Interviewer: The target is an integrating conjugative element protein from Haemophilus paracuniculus: MVVYTTSNYPLEQKGFADQIYFLDEVEKLEEAFGKALSENPATAEKQAQALLQSEQGKQFQARLQQAYQGIADGWRNGVMKVPAVVFYPENAEPLVIYGETNVAKAVQRYKSRF

The starting minibinder is: MSERLAEIFLALLYAASEASRAYLRWFINRADGGDDEEREELEEAMDELIERAEELLEEYEEAMEEAA

Predicted complex (target, then binder):
């Protein structure tokens, strides 16, 4: 079960989700990273090199890859709005529950179909 | 090598950020019953940006292996 949301739609009972994606996370990362850099391109590139070698830079890289994966997967799976809770039954097409911020309630709604 | 990694990473960051903006804009267009031309343009942008991001991810992984 995978959840797609943004920071505008906080989730409740998140422990039921296998994966949670915030589709606005990349914009936040880009803003934070850009504020740390010079407007001079040569200086900014050197600053980026130093940052990427640090422990903070490794964490930033991991956050970007995870955030991007949410965008790519959401788009490829046809997620049309947020919040979205996506279920993957073995013998049927994926099922999406939209508009529910409580993940436990989304699970209950899914189970009530069986 | 670290110069190449930084260049690719920044390009990936900006491509992914632009994809995020396009996707969120697309949600708004769908919710508001917005202009069909804008929606189609956003869909094309998403396809192009994701393709670019995937190419950049491949380049980044190759550059990481060369630096290892």
């Amino acid at each position: 079960m995978v959840v797609y949301t943004t920071s505008n739609y906080p989730l409740e009972q998140k422990g039921f989700a296998d994966q949670i994606y915030f589709l606005d996370e990349v914009e936040k990362l880009e803003e934070a990273f850009g504020k740390a850099l010079s407007e001079n391109p040569a200086t900014a590139e050197k600053q980026a090199q130093a940052l990427l070698q640090s422990e903070q830079g490794k964490q930033f890289q991991a956050r970007l890859q995870q955030a991007y994966q949410g965008i790519a997967d959401g788009w490829r799976n046809g997620v049309m709005k947020v919040p979205a809770v996506v279920f993957y039954p073995e013998n049927a097409e994926p099922l999406v529950i939209y508009g529910e911020t409580n993940v436990a309630k989304a699970v209950q709604r899914y189970k009530s179909r069986f | 090598m670290s110069e190449r990694l930084a260049e690719i990473f920044l390009a990936l960051l900006y491509a992914a950020s632009e994809a995020s903006r396009a996707y969120l804009r697309w949600f708004i267009n769908r919710a508001d019953g917005g202009d069909d031309e804008e929606r189609e343009e956003l869909e094309e942008a998403m396809d192009e940006l994701i393709e670019r991001a995937e190419e950049l991810l491949e380049e980044y992984e190759e550059a990481m292996e060369e630096a290892a």

Where do they meet?

Designer: Binder helix 1 runs from a hydrophobic patch around target F33, L52 and L64, past acidic E27 and E30, to W75 and the V79–V82 loop. Helix 2 covers target Y68 and W75. These structures and binding effects, however believable, are computed and unmeasured.

Interviewer: Take S2T+A6L+Y23N. Binder S2 grazes target Q49 and Q53, A6 meets Q49, and Y23 hydrogen-bonds to the target backbone at G74, W75 and V79. Is complex formation favoured or disfavoured?

Designer: Neither, by prediction, so the parent, our best design so far, stays. N23 loses those bonds, while T2 bonds to target Q53 and L6 adds A48 and L52. Gains and losses may cancel.

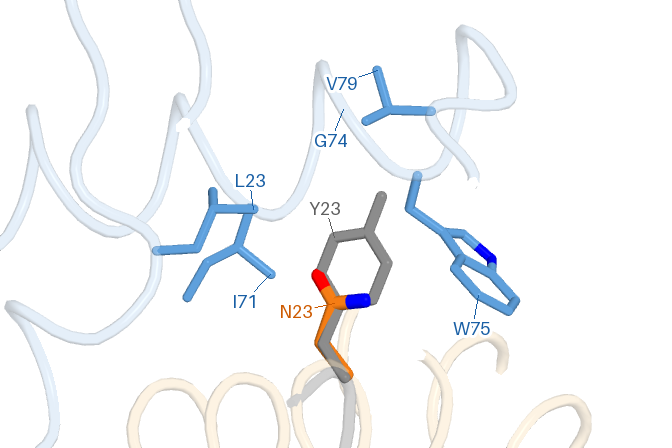
Y23N beside target L23, G74, W75 and V79, with the old side chain gray, the new one orange and the target blue. In every panel, a dashed line is a polar contact in that particular model; the description keeps to bonds found in a majority of the models.

Interviewer: In S20R+R21N+F27Y, S20 bonds to the target's L23 backbone, R21 pairs with E30, and F27 lies against L23 and the loop. Would the complex be more or less stable?

Designer: Less stable in the model. R20 keeps the backbone bond, but N21 loses the salt bridge and Y27 lets go of target L23 and V82. Any of the three could contribute.

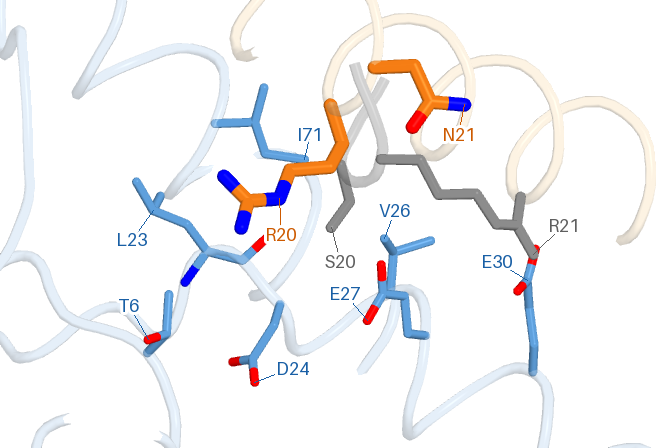
S20R and R21N near target L23, V26, E27 and E30.

Interviewer: For F9H+A16V+R30E, F9 nestles among target F33, L52, F60, Q61 and L64, A16 touches V26 and Y68, and R30 touches M80. Binding up, down or flat?

Designer: Predicted sharply down. V16 adds target L64, E30 on the binder loses M80, and H9 keeps only L52 and Q61. Polar histidine probably suits that greasy pocket poorly.

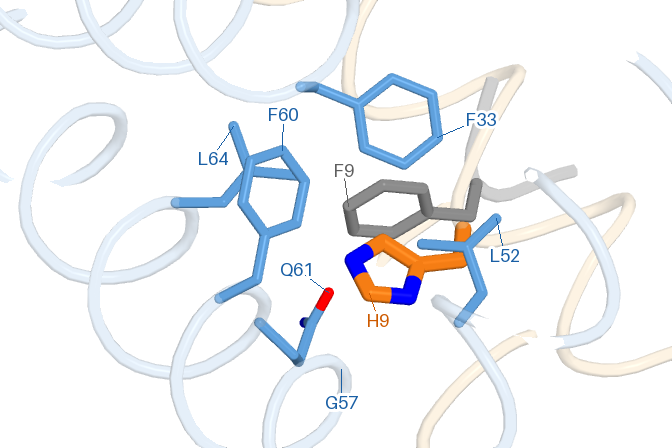
F9H among target F33, L52, F60, Q61 and L64.

Interviewer: S2N+A6V+S20V replaces the two residues by target Q49 and the serine bonded to target L23. Is formation favoured?

Designer: Strongly disfavoured, the model says. N2 remains peripheral, V6 adds target A48, and V20 touches L23 and V26 without the hydrogen bond. With arginine also in a losing variant, position 20 may have little room.

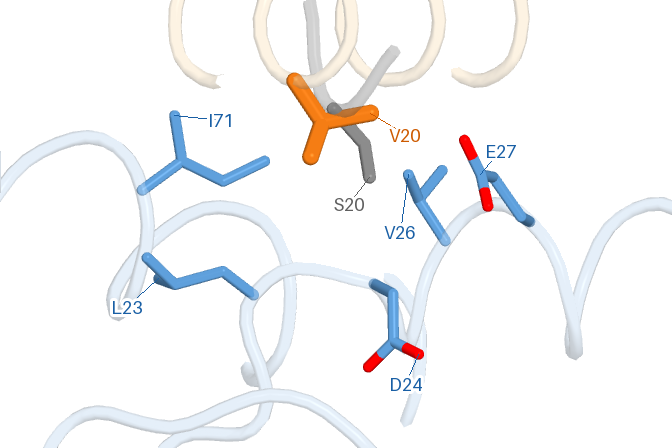
S20V beside target L23, V26 and E27.

Interviewer: S2E+E7L+Y23K changes the peripheral S2, the E7 near like-charged target E45, and the backbone-bonding tyrosine. More stable or less?

Designer: Far less, as computed. No reliable binding arrangement emerges, so contacts cannot explain it. Burying lysine's charge near target W75 might be costly, but that is conjecture.

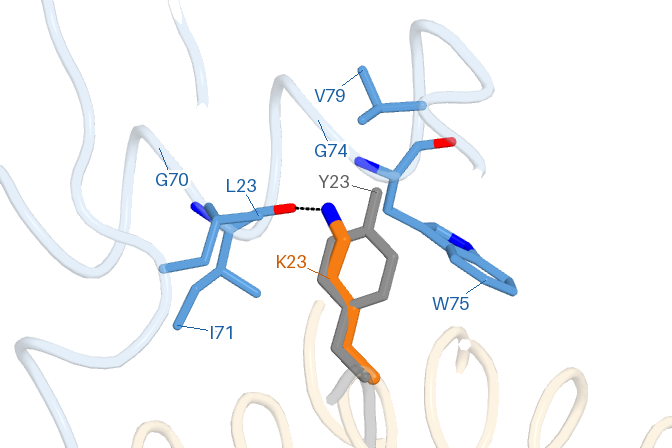
Y23K with target L23, I71, G74 and W75.

Interviewer: What about F9A+S17N+A53L? F9 fills its pocket, S17 bonds to target E30, and A53 rests against Y68. Up or down?

Designer: Down, in the prediction. N17 keeps the bond, L53 only skims target Y68, and A9 reaches just L52. An underfilled pocket is a likely cost.

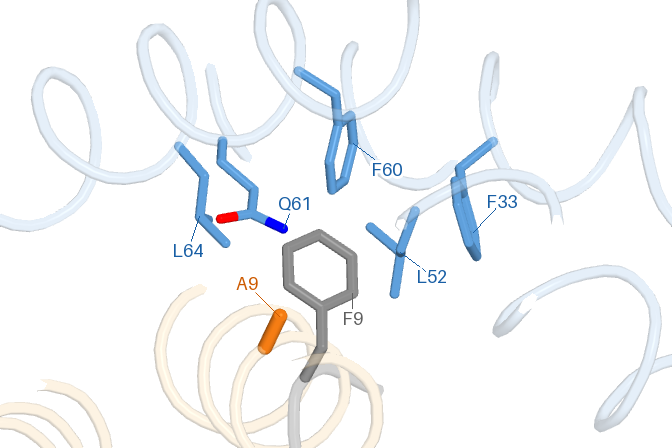
F9A facing target F33, L52, F60 and L64.

Interviewer: In S20G+F27M+E54D, S20 bonds to target L23, F27 covers the loop, and E54 bonds to Y68 and pairs with R76. Favoured or disfavoured?

Designer: Predicted to be favoured, and this becomes the parent. M27 trades target L23 for V79, and D54 keeps both polar links. G20 loses its bond, yet binder Y23 gains target I71, and binder L24 gains T6 and L23. Removing a side chain may let the helix settle closer, though no change is isolated.

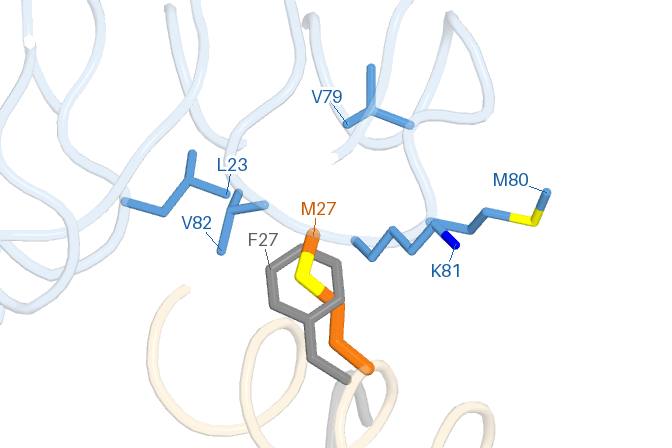
F27M against target L23 and V79–V82.

Interviewer: Now W26R+D54N+Y60F. W26 lies against target W75 and M80, D54 holds Y68 and R76, and Y60 bonds to Q61. What happens to stability?

Designer: It is expected to fall steeply. R26 keeps both neighbours but brings charge to a hydrophobic surface. N54 loses the salt bridge, and F60 on the binder loses its hydrogen bond. All three could matter.

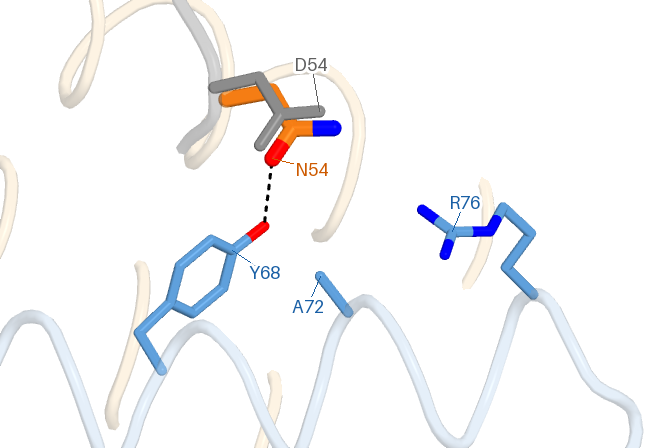
D54N beside target Y68, A72 and R76.

Interviewer: S2R+W26G+M46T alters the peripheral serine and two residues touching target W75. Up, down or flat?

Designer: Computed binding goes down. R2 stays marginal and T46 still meets target W75, but G26 makes no lasting contact. Both substitutions at 26 suggest that tryptophan's broad ring is useful.

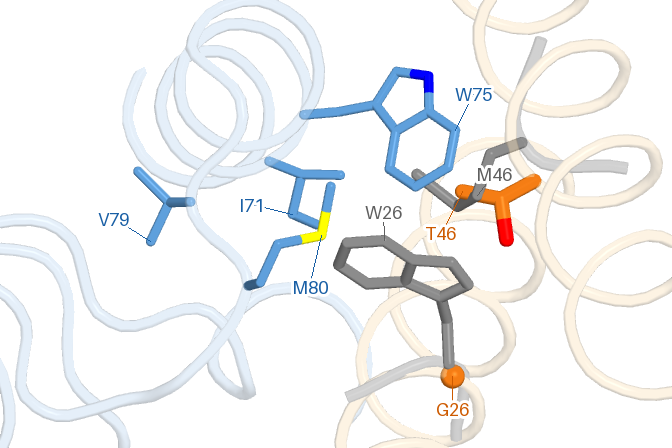
W26G and M46T near target W75 and M80.

Interviewer: With F9M+R21Q+A53V, the old residues hold the target's hydrophobic pocket, E27 and E30, and Y68, respectively. Is formation favoured?

Designer: It looks unaffected in the model, so the parent stays. M9 retains target L52, F60 and Q61, and V53 retains Y68. Q21 loses the salt bridge, apparently affordably. Position 9 seems to need hydrophobic bulk more than a ring.

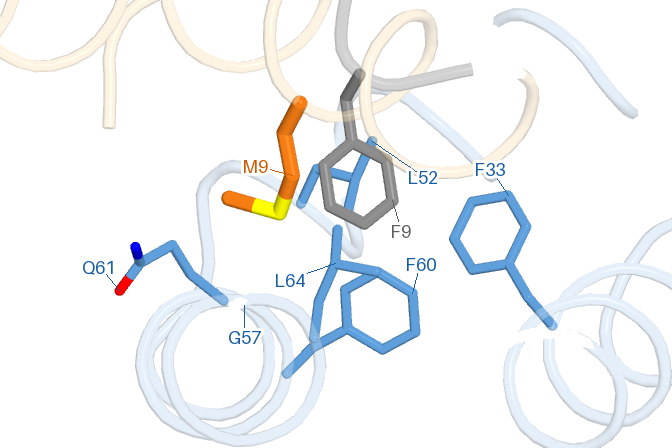
F9M among target F33, L52, F60 and L64.

Interviewer: In L13Y+D54P+L57Y, L13 touches target E30, F33 and L64, D54 holds Y68 and R76, and L57 touches Q65. More or less stable?

Designer: Less stable, by prediction. Y13 gains target L37 and F60 but loses F33, and Y57 adds Y68. P54 abandons both partners, and proline may also distort helix 2.

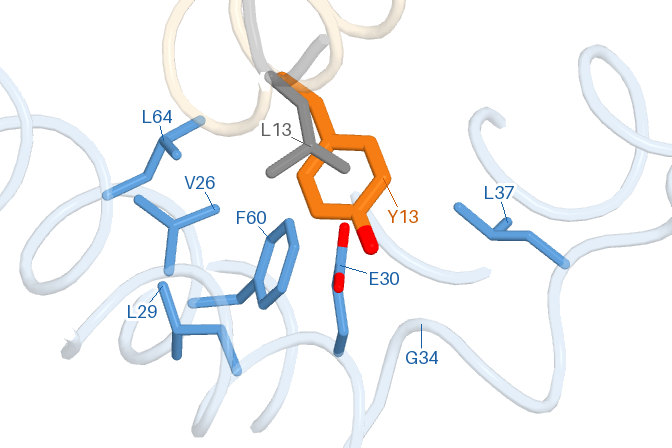
L13Y near target E30, L37, F60 and L64.

Interviewer: Consider A19N+Y23M+A53K. A19 brushes target I71, Y23 makes its backbone bonds, and A53 meets Y68. Which way does binding go?

Designer: Far down, as modelled. M23 keeps its nonpolar contacts without the bonds. N19 bonds to target Y68, and K53 adds A72. Despite the extra contacts, two larger polar residues may crowd target Y68.

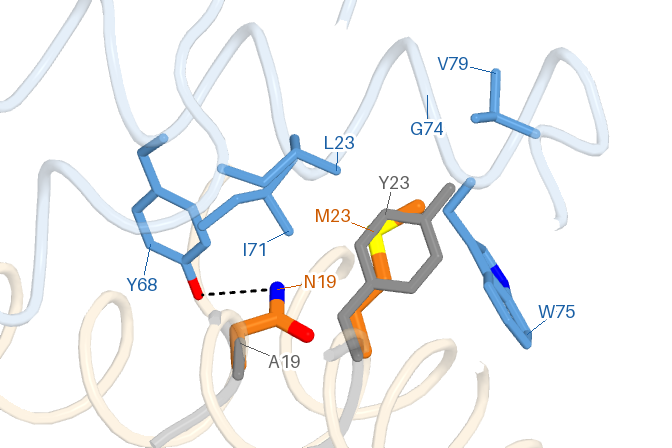
Y23M and A19N beside target Y68, I71 and W75.

Interviewer: For Y14E+I50V+E59Q, Y14 touches target E30, I50 meets Y68, A72 and W75, and E59 has no regular partner. Favoured or disfavoured?

Designer: Neither is predicted, and the parent stays. E14 hardly reaches target E30, Q59 remains free, and V50 keeps only its backbone bond to Y68. The lost contacts seem dispensable.

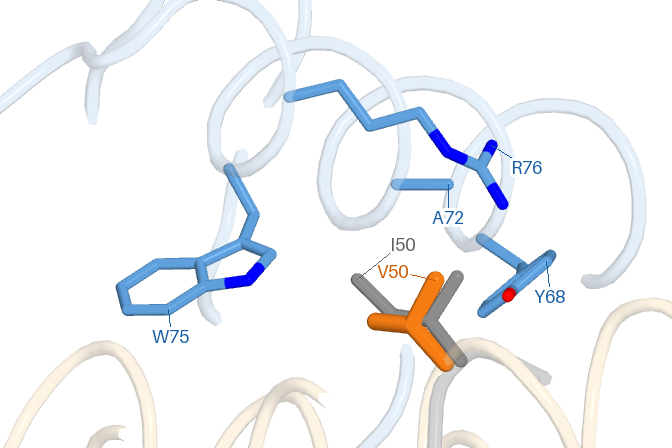
I50V near target Y68, A72 and W75.

Interviewer: S17T+R21A+Y23M replaces both polar partners of target E30, along with the tyrosine. More stable or less?

Designer: About equally stable in the model, so nothing carries forward. T17 loses its hydrogen bond, A21 its salt bridge, and M23 the backbone bonds. Those links appear optional, which points to A19N or A53K in the earlier Y23M trial.

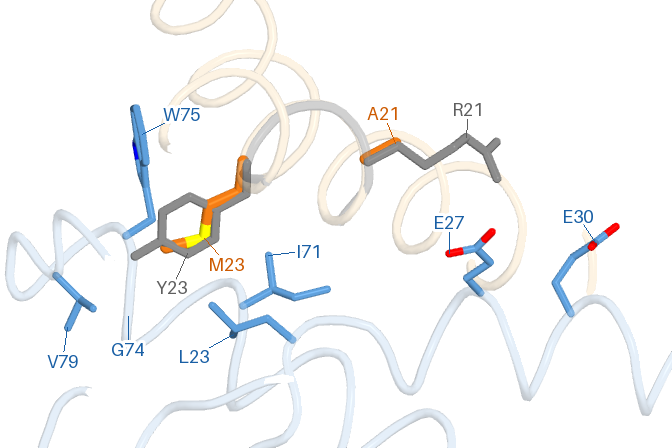
Y23M and R21A with target E27, E30, I71 and W75.

Interviewer: In E3R+Y14F+M27I, E3 sits near like-charged target E45, Y14 touches E30, and M27 spans V79–V82. Up, down or flat?

Designer: Predicted flat, leaving the parent in place. R3 forms a salt bridge with target E45, but F14 only grazes E30 and I27 keeps just M80. Better charge pairing may offset poorer loop coverage.

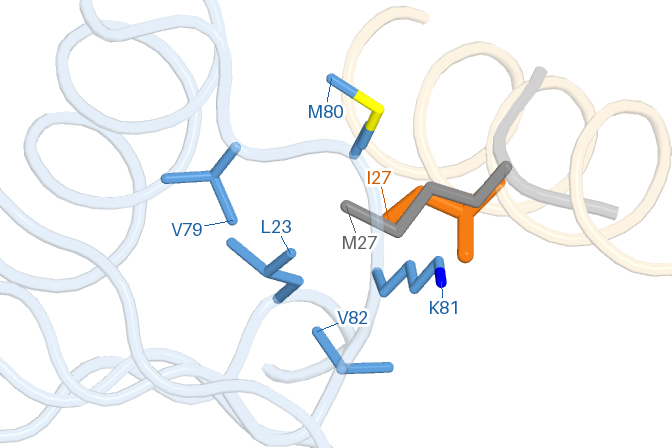
M27I beside target V79–V82.

Interviewer: With E3R+E7Q+L10R, both glutamates are near target E45, and L10 touches F33. Is formation favoured or disfavoured?

Designer: Favoured, by prediction, and this becomes the parent. R3 pairs with target E45, Q7 removes another like charge, and R10 still lies against F33. A more positive surface probably suits this acidic neighbourhood, though the three share the credit.

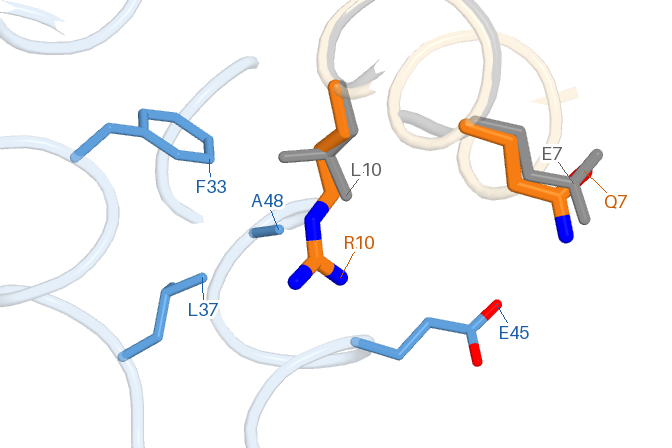
L10R and E7Q near target F33, L37, E45 and A48.

Interviewer: Which design is best overall?

Designer: That one, carrying E3R+E7Q+L10R+S20G+F27M+E54D. It has a confidently modelled interface and is predicted to bind far better than the start: MSRRLAQIFRALLYAASEAGRAYLRWMINRADGGDDEEREELEEAMDELIERADELLEEYEEAMEEAA

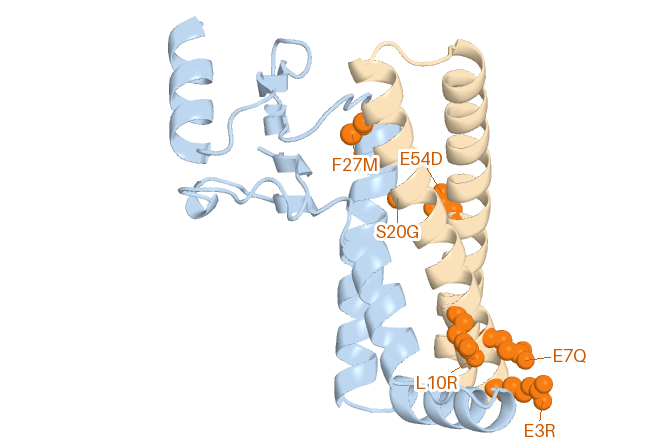
The final complex, with the target pale blue, the binder pale orange and changed side chains as orange spheres.

Interviewer: So what does this target want?

Designer: The predictions favour a large hydrophobic residue at binder position 9, phenylalanine or methionine, with leucine beside it at 13. They favour tryptophan at 26 against target W75 and M80, methionine at 27 along the loop, and glycine at 20. Position 54 does best with an acid that reaches target Y68 and R76, while 3, 7 and 10 suit positive or neutral side chains near target E45. Tyrosine at 23 bonds to the target backbone, but it can be replaced, as can the partners of target E30.

They argue against small or polar residues at 9, bulk at 20, lysine at 23, losing the ring at 26 or the acid at 54, and crowding target Y68 from 19 and 53. Every trial combines changes, so each preference is an inference.